# Substitutions in an antibody Fv modelled against a HigA-family antidote protein

The target was a bacterial addiction module antidote protein of the HigA family, whose residues carry no prefix here.

Target sequence: MNMHNPPHPGEFITEIYLEPNGISGRELAEKLGVAPSTLSRVLKGTSRVSPEMALRLSVALGRSPESWLAMQDAYDLWVARQHVDLLQVRKLAFA

Starting Fv, numbered sequentially along the heavy (H:) and light (L:) chains: VH: EVQLVESGGGLVQPGGSLRLSCAASGFTISKYDMHWVRQAPGKGLEWVASISLAEGKTYYADSVKGRFTISADTSKNTAYLQMNSLRAEDTAVYYCARQTFVPPLSTRAFFDYWGQGTLVTVSS VL: DIQMTQSPSSLSASVGDRVTITCRASQSIMIKVAWYQQKPGKAPKLLIYSDSNLQSGVPSRFSGSRSGTDFTLTISSLQPEDFATYYCQQSSHFTPHLTFGQGTKVEIK

Modelled complex:
């Protein structure tokens, strides 16, 4: 799925899997085998998807673990572009 | 205080060109996506163009693509809309608007600050 | 593009009335909606973002909700300053193209 402004995986999970199916965050945490607070931080976007969480998500919801990690990386890069100042960064010259 | 001030509107003949300016104060334009939204007399709001300086990308409504160019000058903290090949249906008040920035999940374009607009009239 | 069909196009109401305005999106997947208020000769003002979040400085009588593709702005008790035109606006992760509803004019009865 090609996205314009990549969502945090938490927003994607909420809007694609939870809300359309009437599934609570607590129900998903149970299926993932994680504490509700651990999942809540991912769903709110305050924690990134770890490799372990990506594996759990792939089993519970589908998609590859690599796909979950790539979604997190795309979001993190989008956020970094909004605030990282690159004006002082210079290209190295290679012979 | 955040302010956006548009300028450069006026009367222009069909096929003509005009450049609108949006001077920003109270924030750094390079840290926000900026947008142009227009409103034809007595009509609703229509999104026209967006620029993300952070991503180096611009986006356009189909109705203006190929004719309008959005840009920005960070040294002047100002966004621009270059309008070429103007048509009667481009007659509108043109607003510039700032996209909200609400971390962490805010990747959506909603407009928390607007200028007061500048009128562009395209008429023979 | 995602179309936003706003209804009604106008309504008349009295101070104290509960007012409901609806936008229907042509799609529901990964869209969120904002609501704006616009008074004659003025720029739009953001009221609600991401369906239901109240913008800072906006009175609590304004609220937003969604059900599927139906998005609703509610004014719980209409005040004299609320007579204006209201617009919904969608944003999606799948397209940079933004669309507004056609507007709802709220007039004093």
């Amino acid at each position: 799925m090609n996205m314009h402004n990549p969502p945090h995986p938490g927003e994607f999970i909420t809007e694609i899997y939870l809300e359309p199916n009437g599934i609570s965050g607590r129900e998903l945490a149970e299926k993932l085998g994680v504490a509700p607070s651990t999942l809540s931080r991912v769903l709110k976007g305050t924690s990134r998807v770890s490799p372990e969480m990506a594996l759990r998500l792939s089993v519970a919801l589908g998609r590859s673990p690599e796909s979950w990690l790539a979604m997190q990386d795309a979001y993190d890069l989008w956020v970094a572009r909004q605030h990282v100042d690159l004006l002082q960064v210079r290209k190295l010259a290679f012979a | 205080e955040v302010q956006l001030v548009e300028s450069g509107g006026g009367l222009v003949q069909p096929g003509g060109s005009l450049r609108l300016s949006c001077a920003a104060s109270g924030f750094t334009i390079s840290k926000y996506d900026m947008h142009w939204v227009r409103q034809a007399p007595g009509k609703g709001l229509e999104w026209v163009a967006s620029i993300s300086l952070a991503e180096g990308k611009t986006y356009y409504a189909d109705s203006v693509k190929g004719r309008f160019t959005i840009s920005a000058d960070t040294s002047k903290n100002t966004a621009y809309l270059q309008m070429n090949s103007l048509r009667a249906e481009d007659t509108a008040v043109y607003y510039c608007a700032r996209q909200t920035f609400v971390p962490p999940l805010s990747t959506r374009a909603f407009f928390d600050y607007w200028g007061q607009g500048t009128l562009v009239t395209v008429s023979s | 593009d995602i179309q936003m069909t706003q209804s009604p196009s106008s309504l008349s109401a009295s101070v104290g009335d509960r007012v409901t305005i609806t936008c229907r999106a042509s799609q529901s997947i990964m869209i969120k909606v904002a609501w704006y208020q616009q008074k004659p000769g003025k720029a739009p003002k953001l009221l609600i973002y991401s369906d239901s979040n109240l913008q800072s400085g906006v009175p609590s009588r304004f609220s937003g909700s969604r059900s599927g593709t139906d998005f609703t702005l509610t004014i719980s008790s209409l005040q004299p300053e609320d007579f204006a035109t209201y617009y919904c606006q969608q944003s999606s992760h799948f397209t940079p193209h933004l669309t507004f509803g056609q507007g709802t004019k709220v007039e004093i009865k």

All structures and binding outcomes were computed predictions, and none was tested by experiment.

(1) L:His93Arg replaced a CDR-L3 histidine that hydrogen-bonded to the backbone of target His4 and Asn5, packed against Asn5 and Pro7, and hydrogen-bonded to Glu11. The substitution was predicted to render the binder less potent than the starting design. The mutant could not be placed on the target with confidence, so no contacts were available to explain the result.

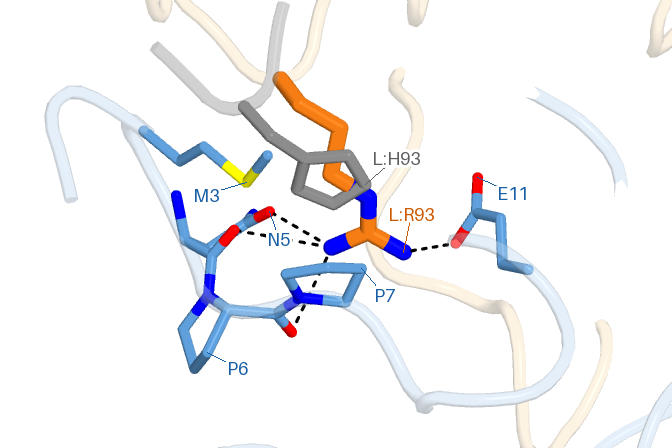
L:His93Arg is shown near target Asn5, Pro7 and Glu11, with the old side chain in gray, the new one in orange and target residues in blue. Only one of the repeated predictions is pictured each time, with dashes for its possible hydrogen bonds; some don't hold up in repeat predictions, and the text doesn't count them.

(2) L:Lys32Asn altered a CDR-L1 lysine that formed a salt bridge with Glu15, on a target helix. This binder was expected to bind less avidly than the running best, still the starting design. No reliable binding geometry emerged. A shorter, neutral side chain cannot form that salt bridge, which may have contributed.

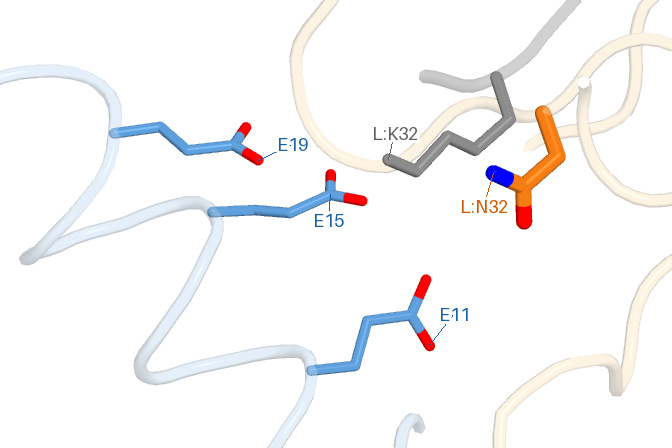
L:Lys32Asn is shown with target Glu11, Glu15 and Glu19.

(3) H:Glu55Gln changed a CDR-H2 glutamate that hydrogen-bonded to target Trp78. The mutant's predicted affinity was higher, and it became the running best. H:Gln55 hydrogen-bonded to the Trp78 backbone and to Gln82 and packed against Trp78 and Arg81, while H:Ala54 lost contact with Arg81. The amide probably suited this helix because it can donate hydrogen bonds as well as accept them, whereas a carboxylate only accepts.

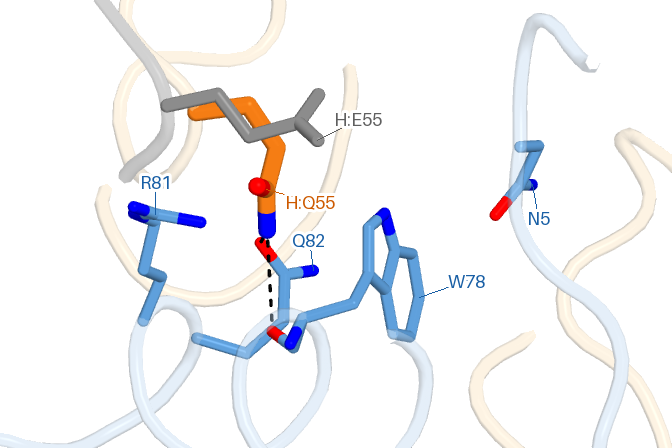
H:Glu55Gln is shown with target Trp78, Arg81 and Gln82.

(4) H:Phe101Gly removed a CDR-H3 ring that rested against target Gln82. In the model, the mutant looked like neither a better nor a worse binder than the running best and was not kept. Glycine made no persistent contact, but the backbone of H:Leu105 gained a hydrogen bond to Tyr75. The ring's contribution was apparently small, or was offset by this adjustment in the loop.

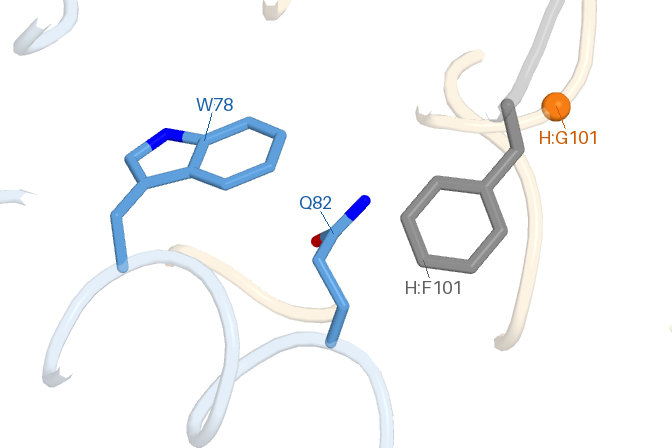
H:Phe101Gly is shown with target Trp78 and Gln82.

(5) L:Thr95Leu replaced a CDR-L3 threonine that only grazed target His4. The substitution was predicted to make the binder less potent and was dropped. Leucine likewise only brushed His4, and H:Ala54 regained its contact with Arg81. These contacts did not account for the decline.

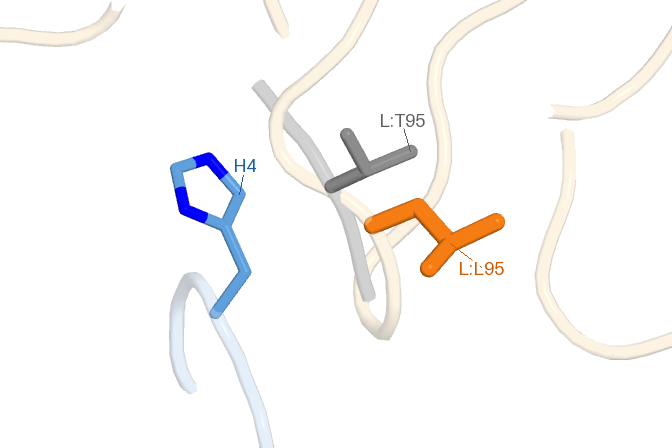
L:Thr95Leu is shown with target His4.

(6) L:Phe94Glu changed a CDR-L3 phenylalanine that lay against Met1 and Met3 at the target's N-terminus. The binder was expected to bind about as avidly as the running best, which was retained. Glutamate kept the Met1 contact but not the one with Met3, and H:Lys31 gained a hydrogen bond to the His83 backbone. Tolerance of a charge in place of a ring suggested an exposed, undemanding position.

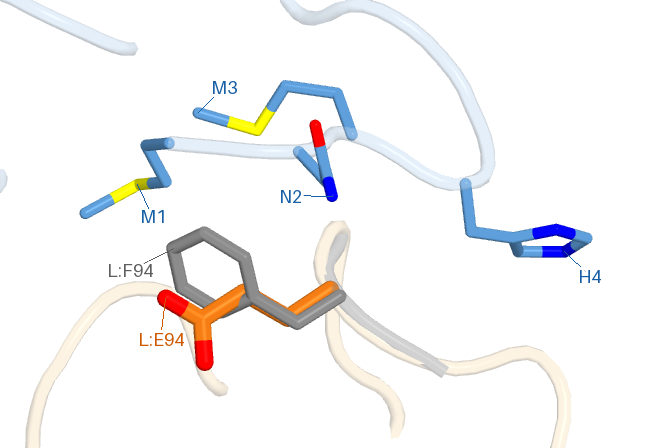
L:Phe94Glu is shown with target Met1, Asn2, Met3 and His4.

(7) H:Pro103Glu replaced a CDR-H3 proline in marginal contact with target Tyr75. The computed affinity was about the same as that of the running best, and the substitution was not adopted. Glutamate found no stable partner, while nearby H:Leu105 gained packing against His8 and Gly45. Position 103 seemed to contribute little directly in this background.

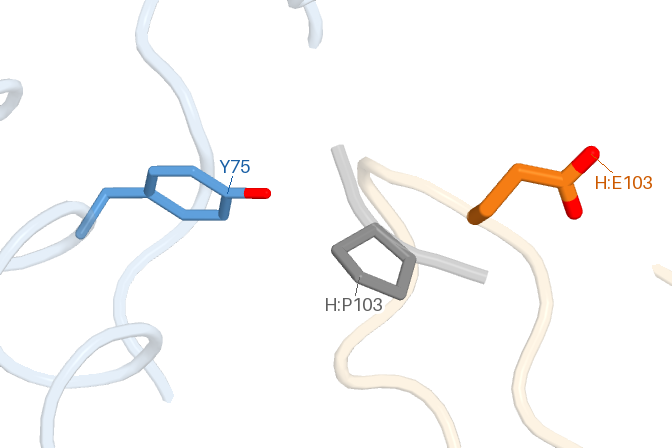
H:Pro103Glu is shown with target Tyr75.

(8) H:Thr107Arg altered a CDR-H3 threonine that hydrogen-bonded to target Asn5 through both backbone and side chain and packed against Asn5, Tyr75 and Trp78. The modelled mutant looked no better or worse a binder than the running best and was set aside. Arginine preserved those contacts and added hydrogen bonds to the backbone of Asn5 and Pro6, while H:Leu105 and L:His93 gained packing on Glu11. However, H:Phe101 left Gln82 and the L:Lys32 salt bridge to Glu15 disappeared, so gains and losses may have cancelled.

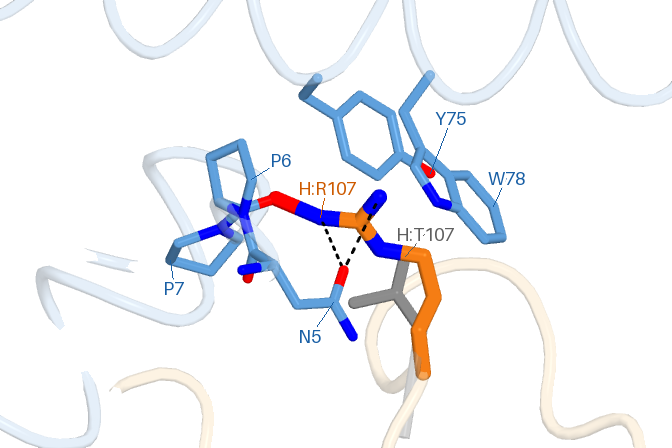
H:Thr107Arg is shown with target Asn5, Pro6, Pro7, Tyr75 and Trp78.

(9) L:His93Arg was tested again, now alongside H:Gln55. Here the histidine packed against target Met3, Asn5 and Pro7 and hydrogen-bonded to Glu11 and the backbone of His4 and Asn5. The substitution rendered the binder more potent in the prediction, making H:Glu55Gln/L:His93Arg the running best.

Arginine formed a salt bridge with Glu11, hydrogen-bonded to the side chain and backbone of Asn5, and lay along Asn5, Pro6 and Pro7. Elsewhere, H:Thr107 lost its packing on Tyr75 and Trp78, and H:Arg108 its salt bridge to Glu15. A long cation plausibly suited a site where the target's N-terminal loop meets an acidic helix. Given the first mutant's result, however, the benefit evidently depended on H:Gln55, which perhaps steadied the complex.

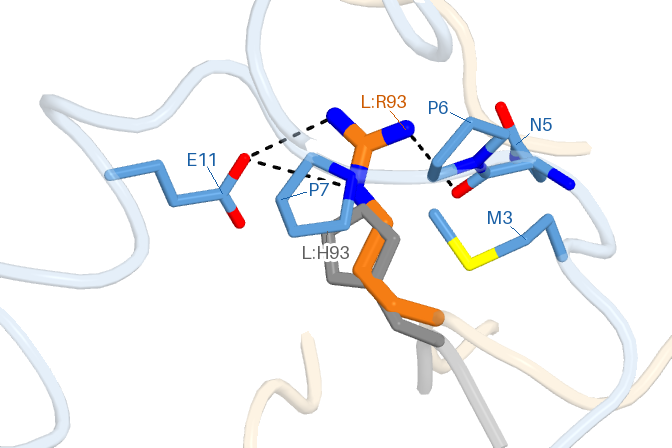
L:His93Arg is shown with target Met3, Asn5, Pro6, Pro7 and Glu11.

(10) H:Pro103Leu replaced the CDR-H3 proline, which now rested on target Val79. This binder was expected to bind less avidly than the running best and was discarded. Leucine also packed on Val79, and neighbouring loop residues gained contacts with Trp78, Tyr75 and Lys44, while L:Arg93 lost Pro6. The cause was unclear, since giving up this proline for glutamate had been tolerated in the earlier background.

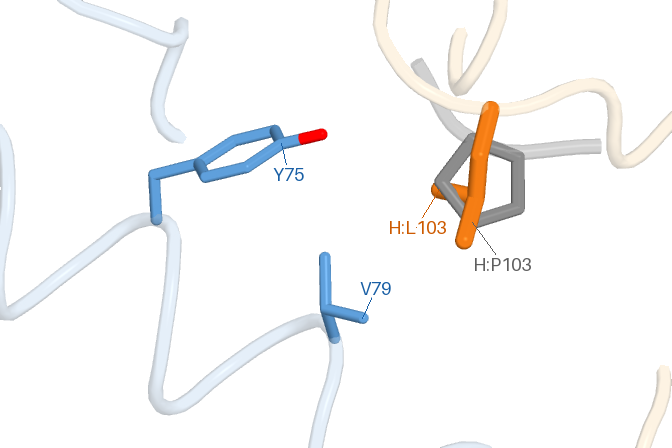
H:Pro103Leu is shown with target Tyr75 and Val79.

(11) H:Gln55Val changed the CDR-H2 glutamine that hydrogen-bonded to target Gln82 and the Trp78 backbone and packed against Trp78 and Arg81. The predicted affinity was far lower than that of the running best, which stayed in place. The model gave no dependable placement on the target. Short, branched valine cannot make side-chain hydrogen bonds, so the result was consistent with a need for reach and polarity, best supplied by glutamine.

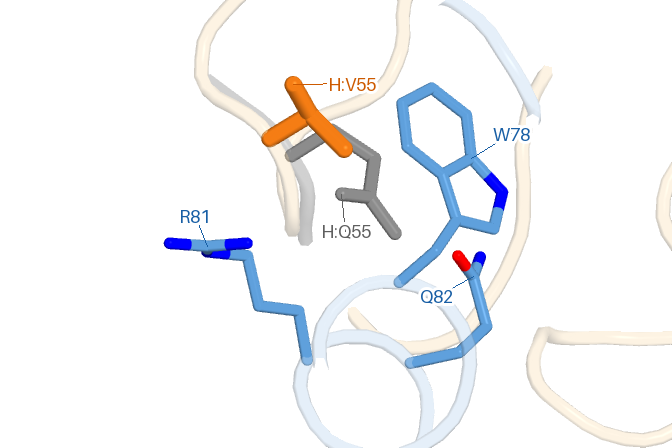
H:Gln55Val is shown with target Trp78, Arg81 and Gln82, the mutant being laid onto the earlier design's pose.

(12) H:Arg108His replaced a CDR-H3 arginine that formed a salt bridge with target Glu11. The mutant looked like a better binder in the model and became the running best. Histidine made only glancing contact with Asn5 and Glu11, while the backbone of L:Met30 gained a hydrogen bond to Glu15. Because L:Arg93 also paired with Glu11, a second arginine may have been redundant, and removing it may have eased crowding between like charges.

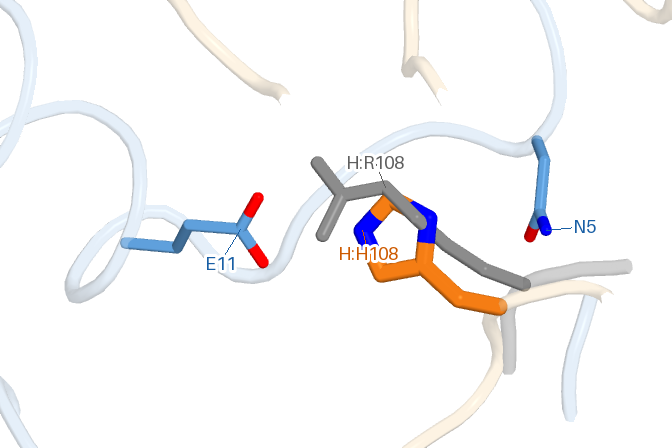
H:Arg108His is shown with target Asn5 and Glu11.

(13) L:Arg93Phe removed the CDR-L3 arginine that paired with target Glu11, hydrogen-bonded to His4 and Asn5, and packed from Asn5 to Pro7. The substitution was predicted to render the binder far less potent and was rejected. Phenylalanine lay against Pro7, Glu11 and Glu15 without any of those polar bonds. Although CDR-H3 gained contacts, H:Lys31 and H:Asp33 lost their hydrogen bonds to Gln82, and H:Gln55 its bond to the Trp78 backbone. A nonpolar ring probably suited the carboxylates poorly and shifted the wider interface.

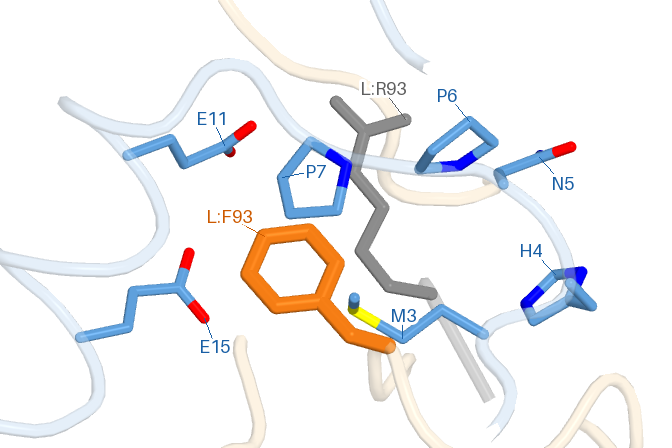
L:Arg93Phe is shown with target Met3 through Pro7, Glu11 and Glu15.

(14) H:Tyr32Thr altered a CDR-H1 tyrosine at the fringe of target Gln82. The binder was expected to bind about as avidly as the running best, and the substitution was not carried forward. Threonine remained just as peripheral, although H:Lys31 and H:Gln55 lost their hydrogen bonds to Gln82. Neither the ring nor those particular bonds appeared essential.

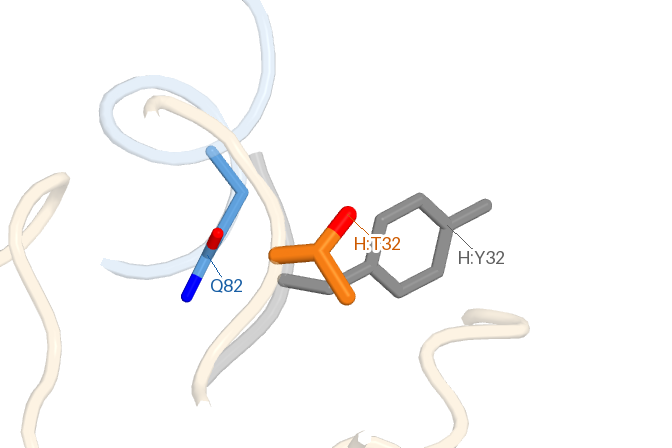
H:Tyr32Thr is shown with target Gln82.

(15) L:Arg93Ser placed a small polar residue at the CDR-L3 position where arginine linked target Glu11 to the loop from His4 to Pro7. The computed affinity was far lower, and arginine was retained. Serine made only backbone hydrogen bonds, with His4 and Asn5. H:Thr107 gained packing on Asn5, Tyr75 and Trp78, but H:Lys31 and H:Asp33 released Gln82 and H:Phe101 left Val79. Together with the phenylalanine result, this suggested that neither bulk nor polarity alone could replace arginine's length and charge.

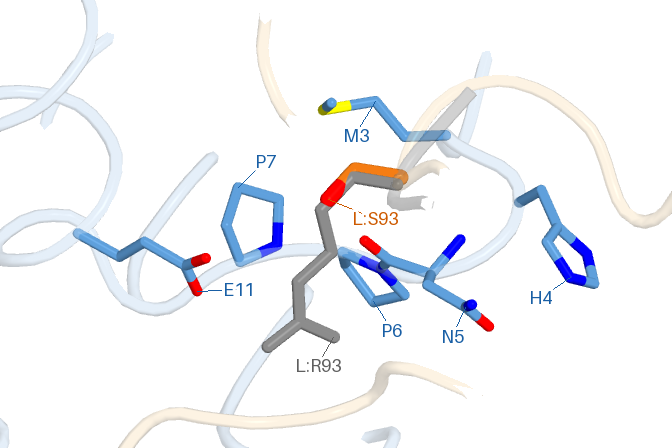
L:Arg93Ser is shown with target Met3 through Pro7 and Glu11.

(16) H:Ala54Tyr enlarged a CDR-H2 alanine that sat against target Gln82. The modelled mutant looked like a far worse binder than the running best and was not kept. Tyrosine packed against and hydrogen-bonded to both Trp78 and Gln82, and H:Phe101 and H:Thr107 also gained contact with Trp78. However, H:Gln55 lost both its packing on Trp78 and its hydrogen bond to that residue's backbone, and H:Asp33 lost Gln82. The ring probably displaced neighbours whose contacts mattered more than its own.

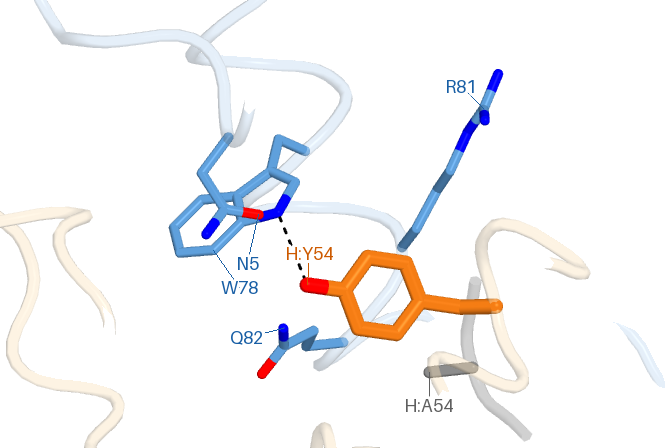
H:Ala54Tyr is shown with target Asn5, Trp78, Arg81 and Gln82.

(17) H:Asp33Glu lengthened a CDR-H1 aspartate that hydrogen-bonded to target Gln82. The substitution was predicted to make the binder less potent, leaving the running best unchanged. Glutamate only skimmed Trp78 and Gln82. Also lost were the H:Lys31 backbone bond to Gln82, a salt bridge from framework residue L:Arg66 to Glu15, and L:Arg93 packing on Pro6. With the charge unchanged, the extra methylene probably misplaced the carboxylate.

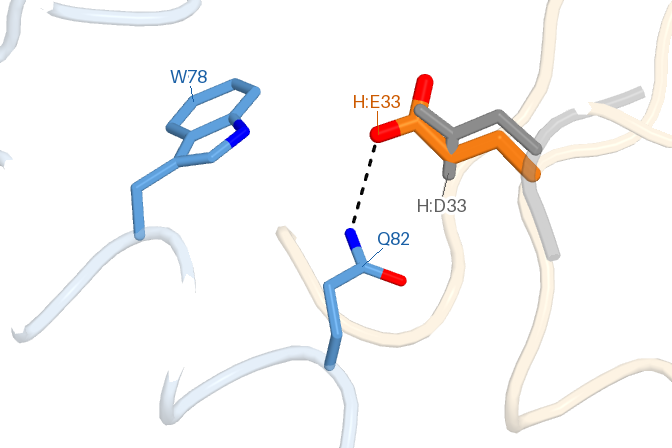
H:Asp33Glu is shown with target Trp78 and Gln82.

The best design overall was H:Glu55Gln/H:Arg108His/L:His93Arg. It was predicted to bind far better than the starting design, although confidence in its modelled interface was only moderate.

Final sequence: VH: EVQLVESGGGLVQPGGSLRLSCAASGFTISKYDMHWVRQAPGKGLEWVASISLAQGKTYYADSVKGRFTISADTSKNTAYLQMNSLRAEDTAVYYCARQTFVPPLSTHAFFDYWGQGTLVTVSS VL: DIQMTQSPSSLSASVGDRVTITCRASQSIMIKVAWYQQKPGKAPKLLIYSDSNLQSGVPSRFSGSRSGTDFTLTISSLQPEDFATYYCQQSSRFTPHLTFGQGTKVEIK

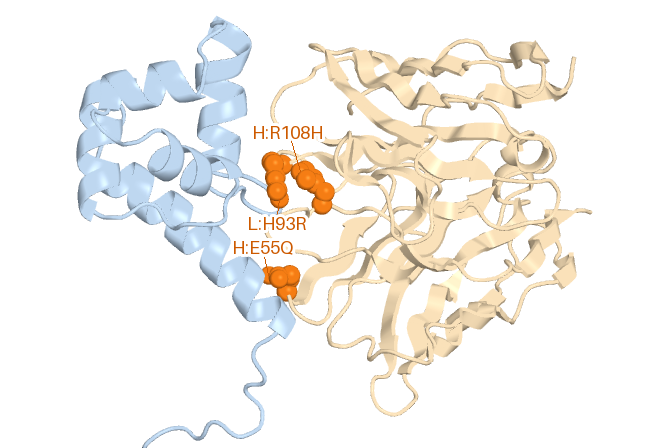
The final complex is shown with the target in pale blue, the binder in pale orange and the side chains that differ from the start as orange spheres.

The predictions favored a binder that held two parts of the target together. At the N-terminal loop and the acidic helix beside it, they favored arginine at L:93, reaching Asn5 and Glu11, provided that H:Gln55 was present. In that setting, histidine was preferred to a second arginine at H:108. L:Lys32 and L:Arg66 supplied positive charge to Glu15, and L:Met30 packed against Met3, Pro7, Phe12 and Ile16, although only the lysine among these was varied. On the helix bearing Trp78, Arg81 and Gln82, the predictions favored glutamine's long, neutral amide at H:55, a small residue at H:54 and the short carboxylate of aspartate at H:33.

They disfavored phenylalanine or serine at L:93, valine at H:55, tyrosine at H:54, glutamate at H:33 and asparagine at L:32, as well as leucine at L:95 or H:103 for less evident reasons. H:32, H:101, H:107 and L:94 each tolerated the substitution tried. Added contacts were no guarantee of better predicted binding, particularly when they displaced the existing bonds to Trp78 and Gln82.